# Binding a helical surface on a TetR/AcrR regulator

The binder covers a patch of short helices and connecting loops near the N-terminus of its target, a TetR/AcrR family transcriptional regulator from Hyphomicrobiales. This surface presents tyrosine rings, lysines, small polar side chains and exposed backbone.

Target sequence: MKSREKSRTFIAKDESEGRIRARNERLILDASVRLFSAKGYDGTTISQIAETAGLPKANVYYYFSTKAAIYERLISEVLQDWDSALRLLDPELDPREALFNYVAGKLEFSRRHGEKSRFFAGELLRGATFLSPRQKRHVQAVTREACEVVQRWVDEGKCNRVDPRYLLIMLWSTTQYFADFAPMAATTLEVPKLRKSDFDEAARQIIAMLGLWPAR

Starting minibinder, 93 residues long: MSELEKQLELLESFLSSDSDNDAAEEFMASLYRKMFDFAEENSDDDSPEMQAFRSLLDAVMNDSGDNEVEAAMKALKLFYDLLKKRESDEDDD

Backbone model:
């Protein structure tokens, strides 16, 4: 008895086409982030992406014209994911709670999507060649909005004085370390691999160490 | 050697290789984009030739290895025939 449906035609123009496209694009992007994070841009080929995704090369070329197009899409995805995390800085919350939510969210990303973080860190280490001027301006705009939230808390006396730009750089550095340099974090904590509890403790330690909390 | 024969040799070579370079990527992406766009632009054409072409493209999209190569080579040959036919039909009008 045959137990599986044959693959769908690529020319179909209905709701199942939209689902097939989204699934295949996701398979390609997931394979690509694994390869790029492990081997870098130059060390990865379309053939390797296709094999890892379980798709024919023609399928990959159908969705993405070049390796660069795939790489740029992944850059955009990471930036969008981190934008979403920044929205956890709710100006209506107590600053300690809002900053904890943000730090915990970033550490959860580091835990579950470490390959995406390492992929982006590798790009930054190579000089951010694939980060366009438009993407840089977008990062600046989103960062400025987050800085305004922090500055409001400082102006209202709800947390100690800090330059919000340096706070954000520190929070990015400390939360992303647990993805980008996970082996060293695990070595330091004397565990073979980081556990969820290690990420939870990192969130508590980072927030406690900020020194932003007014005495008494 | 004809332009078709040159492209068939390149296509077979690049599909059979485990390693791609920028020239191979540009060739493969351009060729497949042209063939897929042609199929899309002619989605209402029910001629036997167009049906065969779409079936070959479906095989290319779903098969790997030697079957992918064979389907791609046949698709390219048929693509050239379809283009020539359309040029002929336009010139006659």
């Amino acid at each position: 008895m045959k137990s599986r449906e044959k693959s769908r035609t690529f020319i179909a123009k209905d709701e199942s086409e939209g689902r097939i496209r989204a699934r295949n694009e996701r398979l390609i992007l997931d394979a690509s982030v694994r390869l790029f994070s492990a081997k870098g841009y130059d060390g990865t080929t379309i053939s390797q992406i296709a094999e890892t995704a379980g798709l024919p090369k023609a399928n990959v070329y159908y969705y993405f014209s070049t390796k660069a197009a795939i790489y740029e899409r992944l850059i955009s995805e990471v930036l969008q994911d981190w934008d979403s995390a920044l929205r956890l800085l709710d100006p209506e919350l107590d600053p300690r709670e809002a900053l904890f939510n943000y730090v915990a969210g970033k550490l959860e990303f580091s835990r579950r999507h470490g390959e995406k973080s390492r992929f982006f860190a590798g790009e930054l280490l190579r000089g951010a060649t694939f980060l366009s001027p438009r993407q840089k301006r977008h990062v600046q705009a989103v960062t400025r909005e987050a800085c305004e939230v922090v500055q409001r808390w400082v102006d209202e006396g709800k947390c100690n004085r800090v330059d919000p730009r340096y706070l954000l750089i520190m929070l990015w550095s400390t939360t992303q370390y647990f993805a980008d340099f996970a082996p060293m974090a695990a070595t330091t904590l004397e565990v073979p691999k980081l556990r969820k509890s290690d990420f939870d403790e990192a969130a508590r330690q980072i927030i406690a160490m900020l020194g932003l909390w007014p005495a008494r | 050697m004809s332009e078709l024969e040159k492209q068939l040799e390149l296509l077979e070579s690049f599909l059979s290789s485990d390693s791609d370079n920028d020239a191979a990527e540009e060739f493969m992406a351009s060729l497949y984009r042209k063939m897929f766009d042609f199929a899309e632009e002619n989605s209402d054409d029910d001629s036997p030739e167009m049906q065969a072409f779409r079936s070959l493209l479906d095989a290319v999209m779903n098969d790997s290895g030697d079957n992918e190569v064979e389907a791609a080579m046949k698709a390219l040959k048929l693509f050239y025939d379809l283009l020539k036919k359309r040029e002929s039909d336009e010139d006659d009008d």

Every structure and binding outcome here is a prediction from a modelled interface, not a measurement. Each design makes one or more swaps in the template, meaning the best design so far. Swapped residues always belong to the binder.

## Helix 2 and the loop after it

The first design swaps glutamate 25 to glutamine and glutamate 26 to arginine. Glu25 rests against target Ile46 and hydrogen-bonds to the backbone of target Lys67, while Glu26 has no lasting partner. With this pair, predicted binding improves, and the design becomes the template.

The binder shifts its pose. Gln25 keeps the backbone bond and lies against target Tyr61 and Thr66, Arg26 also meets Thr66, and binder Asp18 gains contacts with target Thr45 and Ser47. Arginine's long side chain may help it reach the target loop, but the two swaps cannot be credited separately.

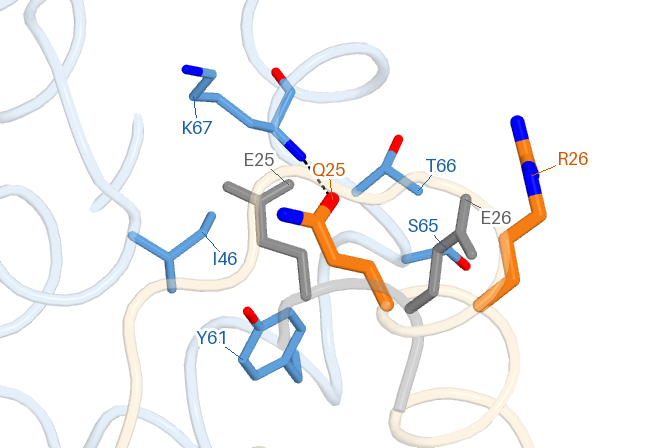
Glutamate 25 to glutamine and glutamate 26 to arginine, with old side chains gray, new ones orange, and target Ile46, Tyr61, Ser65, Thr66 and Lys67 blue. Here and below, any dashes link polar atoms that lie close in one sampled model; the text counts only contacts that most of the models share.

Next come methionine 28 to isoleucine and serine 43 to glutamate. Met28 leans on target Tyr61, and Ser43, in the following loop, grazes target Arg4. The modelled interface is plausibly more stable, and both swaps are kept. Ile28 still meets Tyr61, Glu43 finds no steady partner, and binder Asp18 stops packing against target Thr45. The stiffer, branched isoleucine may sit against the ring at less cost in flexibility, though the contacts show no clear cause.

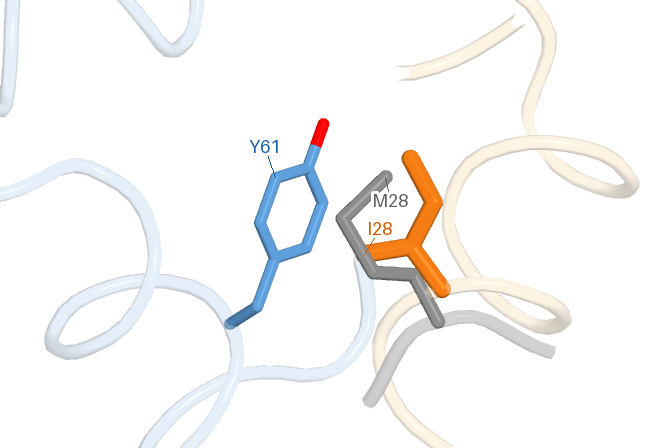
Methionine 28 to isoleucine, beside target Tyr61.

Alanine 39 to lysine alters a helix 2 residue that touches target Phe10. The variant is predicted to bind more strongly than the template and replaces it. Lys39 itself holds no steady contact. Elsewhere, binder Arg33 settles against target Tyr62 and binder Glu68 against target Pro56, while binder Met61 loses its packing with target Asn59. The benefit therefore seems indirect, perhaps a small adjustment in how the binder sits.

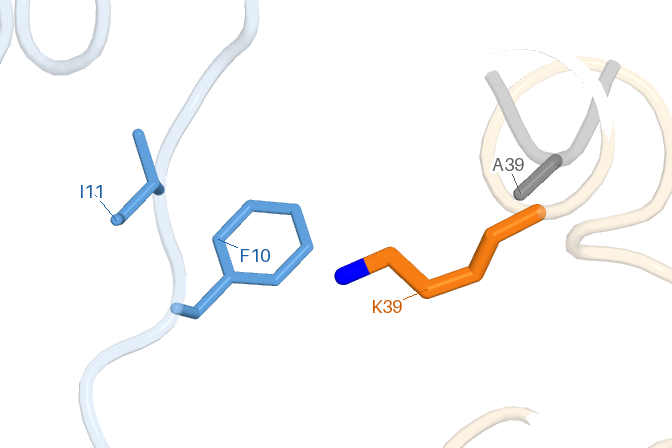
Alanine 39 to lysine, with target Phe10 and Ile11.

## Helix 3 and the binder's loops

Valine 60 to alanine is paired with asparagine 62 to threonine. Both old residues brush target Pro56, and Val60 also brushes target Ala58. The result is a large loss in predicted affinity, so the template stands. The new residues make the same faint contacts, which leaves the loss unexplained. Trimming valine might weaken the binder's own packing.

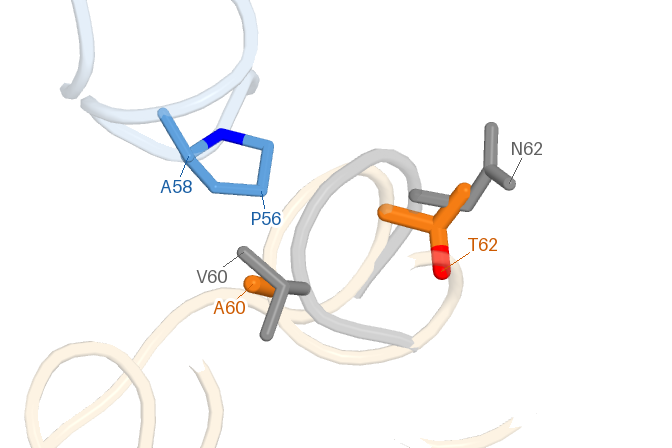
Valine 60 to alanine and asparagine 62 to threonine, near target Pro56 and Ala58.

Another design swaps aspartate 20 to asparagine and aspartate 63 to proline. Asp20 forms a salt bridge with target Lys67 but lies near the like charge of target Asp42; Asp63 skims target Pro56. Computed binding shows a loss relative to the template, and neither swap is kept.

Asn20 hydrogen-bonds to Lys67, and Pro63 rests on Pro56. Binder Glu68 trades its contacts with target Pro56 and Lys57 for a bond to the Ala58 backbone, and binder Arg33 leaves target Tyr62. Relieving the repulsion may not repay the lost salt bridge and these rearrangements.

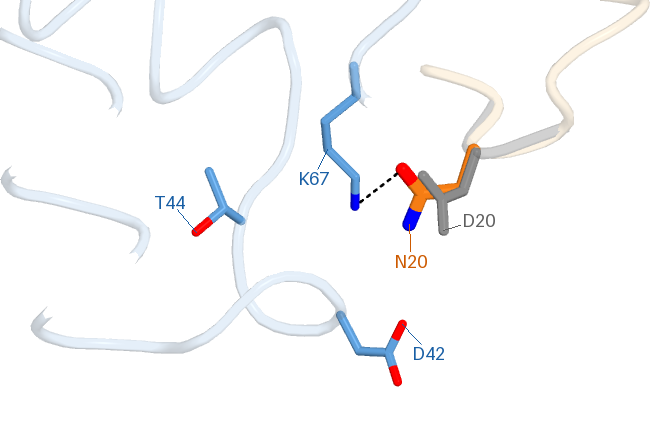
Aspartate 20 to asparagine, with target Asp42, Thr44 and Lys67.

## The target's tyrosine pair and its surroundings

Alanine 29 to glutamine comes with glutamate 40 to proline. Ala29 nestles against target Tyr61 and Ser65, and Glu40 only just reaches target Lys13. This variant is expected to bind far less avidly and is set aside. It yields no reliable bound arrangement, so new contacts cannot be read. Glutamine may crowd a tight spot, and proline, which lacks a backbone amide hydrogen, may disrupt helix 2.

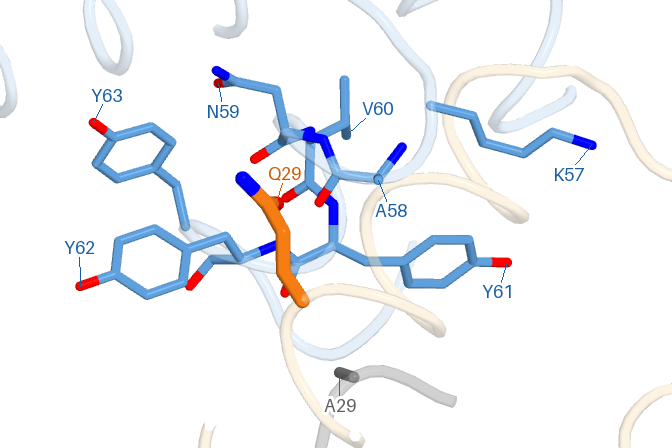
Alanine 29 to glutamine, laid onto the template's pose, with target residues Lys57 through Tyr63.

One design combines arginine 26 to glutamine, arginine 33 to alanine, glutamate 40 to phenylalanine and glutamate 68 to aspartate. On the target, Arg26 touches Thr66, Arg33 lies on Tyr62 and bonds to Ser65, Glu40 grazes Lys13, and Glu68 meets Pro56 and the Lys57 backbone. Predicted binding suffers badly, and the template is unchanged. The binder cannot be placed with confidence. Shortening several contacting side chains at once probably removes too much support.

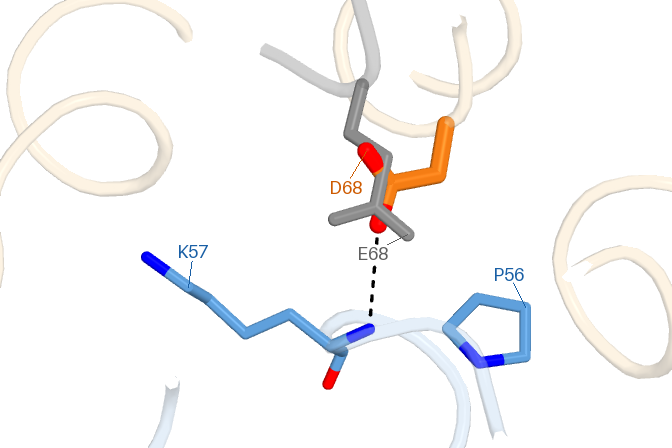
Glutamate 68 to aspartate, beside target Pro56 and Lys57.

Now take arginine 33 to histidine with asparagine 62 to tryptophan. Arg33 engages target Tyr62 and Ser65, while Asn62 brushes target Pro56. The modelled interface is plausibly about as stable as before, and the template stays. His33 gives up the Ser65 bond but lies against Tyr62 and bonds to its backbone; Trp62 reaches target Ile20. Histidine seems able to supply a similar mix of flat surface and hydrogen bonding, although opposing effects of the two swaps could also cancel.

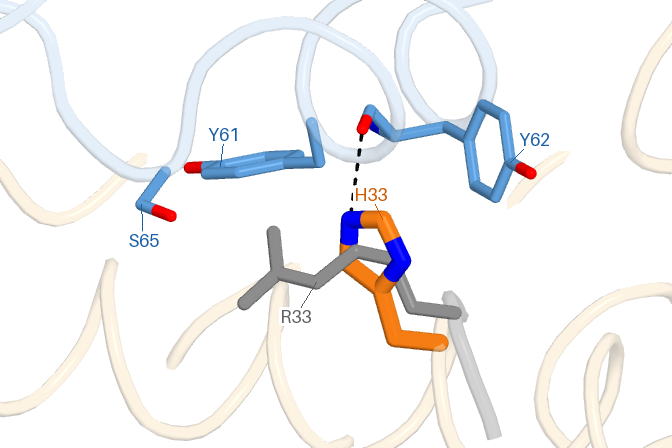
Arginine 33 to histidine, with target Tyr61, Tyr62 and Ser65.

Aspartate 18 to glutamate is tried with glutamate 40 to arginine. Asp18 fits against target Thr45 and Ser47, hydrogen-bonds to both, and forms a salt bridge with target Lys57. Glu40 grazes target Lys13. The variant is predicted to bind less strongly than the template and is dropped.

Glu18 keeps the salt bridge and a bond to Ser47, but loses Thr45, the close packing and a bond to the Ser47 backbone. Arg40 skims target Tyr62, and binder Glu43 pairs with Lys13. With the charge at position 18 unchanged, the extra length may be what fits poorly.

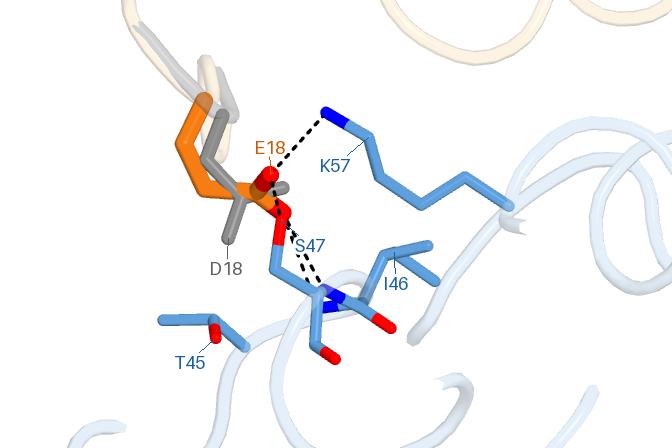
Aspartate 18 to glutamate, with target Thr45, Ile46, Ser47 and Lys57.

Leucine 15 to lysine accompanies arginine 33 to asparagine. The Leu15 backbone bonds to target Lys57, and Arg33 contacts target Tyr62 and Ser65. Computed affinity falls steeply, so neither swap is retained. Lys15 has no stable contact, though the backbone of binder Phe14 takes over the Lys57 bond. Asn33 hardly reaches target Tyr61 and Tyr62. Asparagine may be too short here, and a new positive charge near Lys57 may be unwelcome.

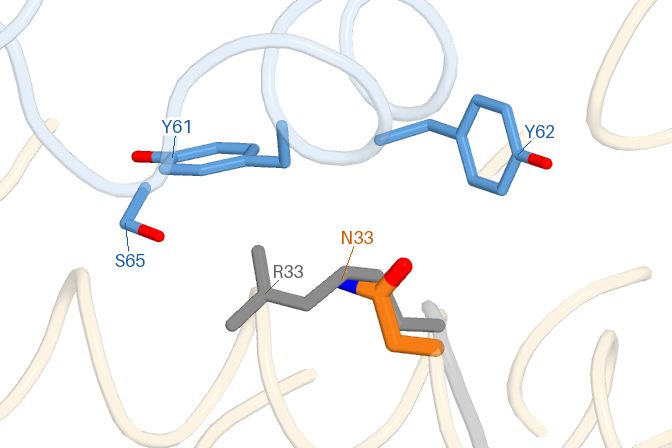
Arginine 33 to asparagine, with target Tyr61, Tyr62 and Ser65.

Consider alanine 29 to leucine with serine 64 to leucine. Ala29 sits against target Tyr61 and Ser65, while Ser64 lightly touches target Leu55 and Pro56. The predicted result is a large loss in binding relative to the template, which stays. No dependable pose emerges. As with glutamine, bulk at position 29 is a reasonable suspect, though neither swap there is tested alone.

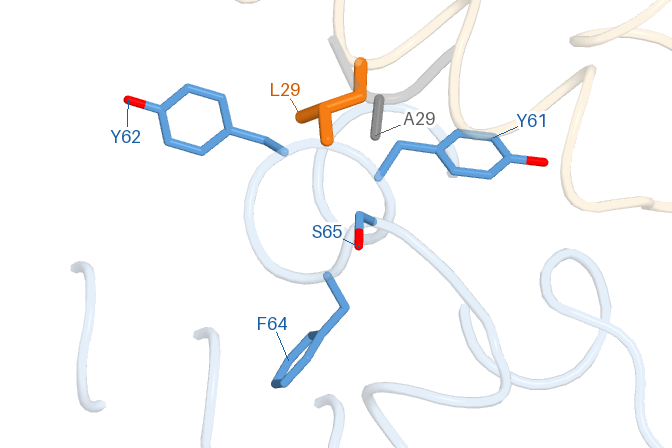
Alanine 29 to leucine, with target Tyr61, Tyr62, Phe64 and Ser65.

The next design swaps serine 17 to threonine, aspartate 22 to proline, alanine 29 to serine and asparagine 62 to threonine. Ser17 has no regular partner; on the target, Asp22 touches Thr66, Ala29 meets Tyr61 and Ser65, and Asn62 brushes Pro56. The variant is expected to bind more avidly, and all four swaps enter the template.

Ser29 preserves alanine's packing and adds a hydrogen bond to the target Tyr61 backbone, whereas Thr17, Pro22 and Thr62 make little or no contact. Binder Arg26 gains a backbone bond with target Ser65, and binder Arg33 moves its bond from Ser65 to the target Tyr63 backbone. Serine plausibly helps by offering a hydroxyl with little added bulk. Thr62's presence here also suggests that valine 60 to alanine drives the earlier loss of that pair.

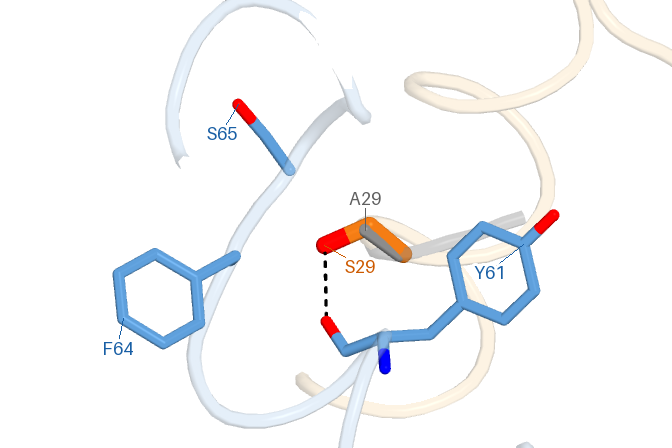
Alanine 29 to serine, with target Tyr61, Phe64 and Ser65.

## Around the target's Pro56 to Lys67 stretch

Methionine 61 to isoleucine is combined with glutamate 68 to tyrosine. Met61 lies over target Ala58 and Asn59, and Glu68 now leans on target Lys57. Predicted binding suffers, and the template holds. Ile61 touches target Pro56 instead, and Tyr68 only grazes Lys57. Binder Leu15 and Asp18 also lose hydrogen bonds to the target. The branched isoleucine or the bulky ring may unsettle this edge enough to disturb other contacts.

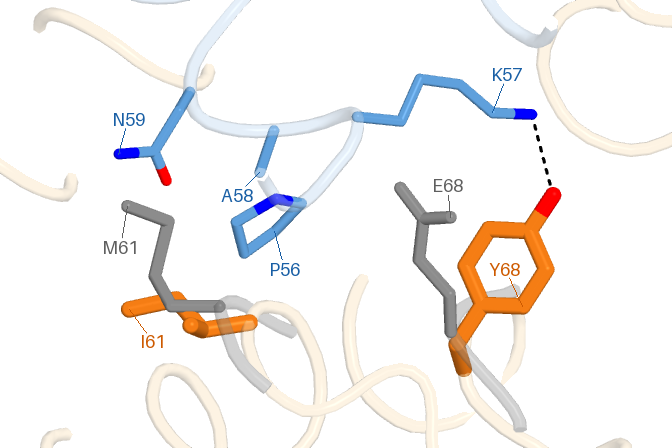
Methionine 61 to isoleucine and glutamate 68 to tyrosine, with target Pro56, Lys57, Ala58 and Asn59.

Another design joins leucine 15 to phenylalanine, aspartate 20 to serine, glutamine 25 to asparagine and methionine 61 to isoleucine. On the target, Leu15 bonds to Lys57, Asp20 pairs with Lys67, Gln25 spans Tyr61, Thr66 and the Lys67 backbone, and Met61 covers Ala58 and Asn59. The modelled interface is plausibly far less stable, and the swaps are discarded. The pose is too uncertain to interpret. Removing a salt bridge while shortening position 25 could contribute.

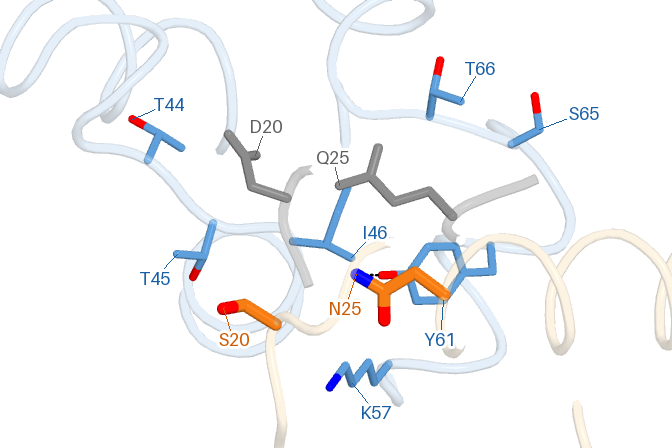
Glutamine 25 to asparagine and aspartate 20 to serine, with target residues including Thr44, Ile46, Tyr61 and Thr66.

Phenylalanine 36 to methionine comes with serine 64 to proline. Phe36 rests on target Tyr62, and Ser64 now has no persistent contact. The variant is predicted to bind more strongly and becomes the template.

Met36 keeps the Tyr62 contact, and Pro64 settles against target Pro56, as does binder Glu68. Binder Met61 reaches Tyr62 and exchanges its packing against target Asn59 for a backbone hydrogen bond. Proline may stiffen the loop while adding nonpolar surface, and flexible methionine may leave more room around the tyrosine.

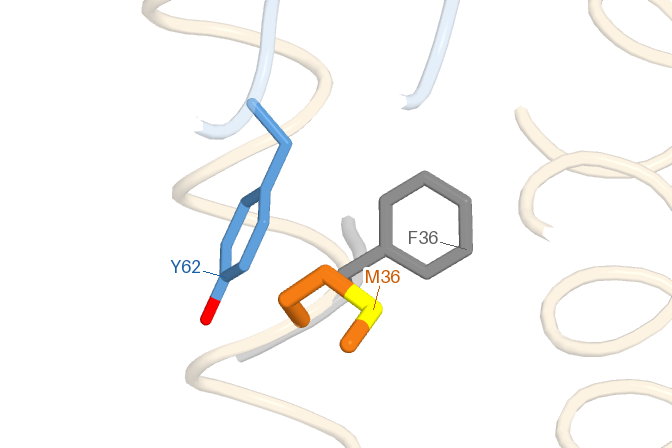
Phenylalanine 36 to methionine, beside target Tyr62.

Glutamine 25 to asparagine returns, this time with methionine 61 to leucine. Gln25 contacts target Tyr61, Thr66 and Lys67, and Met61 contacts target Ala58, Asn59 and Tyr62. The outcome is a large loss in computed affinity, and the template is retained.

Leu61 reproduces methionine's contacts. Asn25, one carbon shorter than glutamine, touches and bonds to Tyr61 but loses Thr66 and the Lys67 backbone. Binder Asp18 also loses its salt bridge with target Lys57. Reduced reach at position 25 is thus the likelier cause.

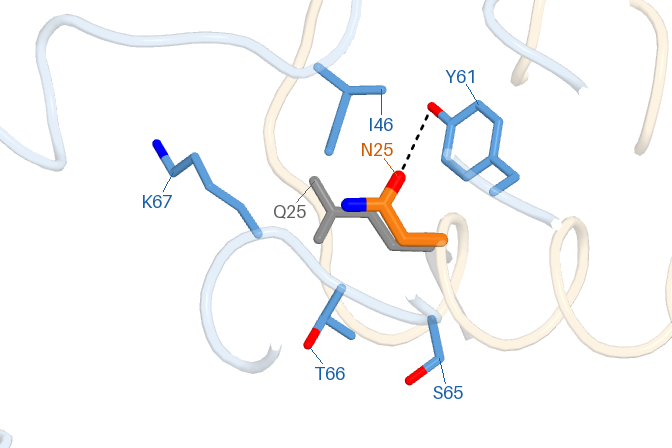
Glutamine 25 to asparagine, with target Ile46, Tyr61, Ser65, Thr66 and Lys67.

Aspartate 18 to leucine is paired with glutamate 68 to phenylalanine. Asp18 bonds to target Thr45, Ser47 and Lys57, while Glu68 touches target Pro56 and bonds to the Lys57 backbone. Predicted binding shows a heavy loss relative to the template, and neither swap is adopted. No trustworthy pose is found. Neither hydrophobic side chain can form hydrogen bonds or salt bridges, which probably leaves this polar patch poorly matched.

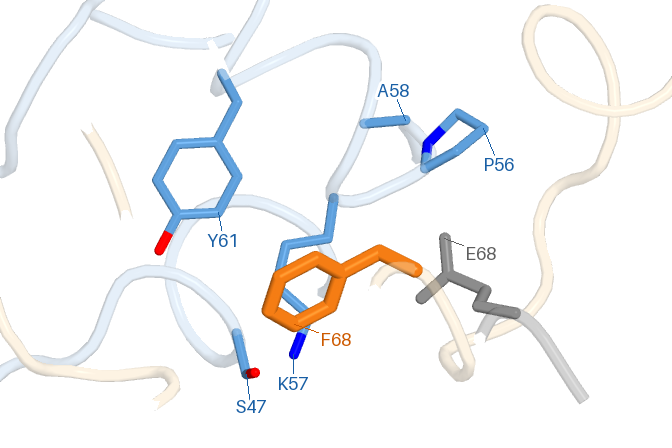
Glutamate 68 to phenylalanine, laid onto the template's pose, with target Ser47, Pro56, Lys57, Ala58 and Tyr61.

## The whole interface

The best design is the template completed by phenylalanine 36 to methionine and serine 64 to proline. It also carries Thr17, Pro22, Gln25, Arg26, Ile28, Ser29, Lys39, Glu43 and Thr62. Its interface is modelled with confidence, and it is predicted to bind far better than the starting design.

Final sequence: MSELEKQLELLESFLSTDSDNPAAQRFISSLYRKMMDFKEENEDDDSPEMQAFRSLLDAVMTDPGDNEVEAAMKALKLFYDLLKKRESDEDDD

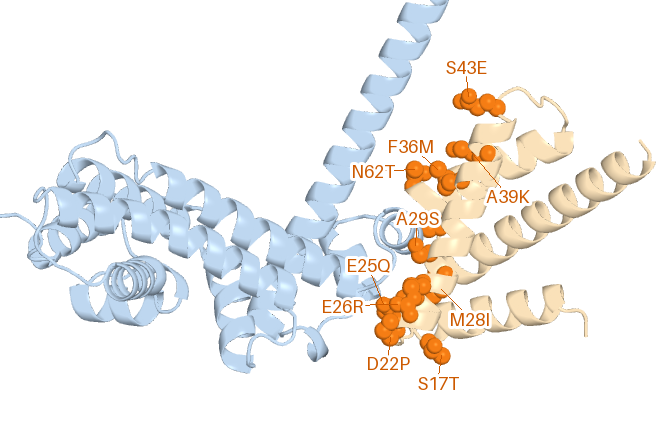
The whole final complex, with the target pale blue, the binder pale orange, and side chains that differ from the start as orange spheres.

The predictions favor a binder whose helix 2 fits closely along target Tyr61, Tyr62 and the loop beyond them. Binder Ile28, Tyr32 and Met36 supply nonpolar surface for the rings. Position 25 favors glutamine's reach to the target Lys67 backbone, with Arg26 alongside on target Thr66. Position 29 suits a small residue such as serine, and position 33 a side chain that both packs and hydrogen-bonds, such as arginine or perhaps histidine.

Around that helix, the predictions favor a short acid at binder position 18 for target Thr45, Ser47 and Lys57, and an acid at position 20 for target Lys67. Binder Met61 covers target Ala58 and Tyr62, while binder Pro64 and Glu68 meet target Pro56, the glutamate also bonding to the Lys57 backbone.

The predictions disfavor designs with bulk at position 29, asparagine at 25, alanine or asparagine at 33, isoleucine at 61, alanine at 60, proline at 40, or replacements for the acids at 18, 20 and 68. Each of these appears only alongside other swaps, so its individual cost remains an inference.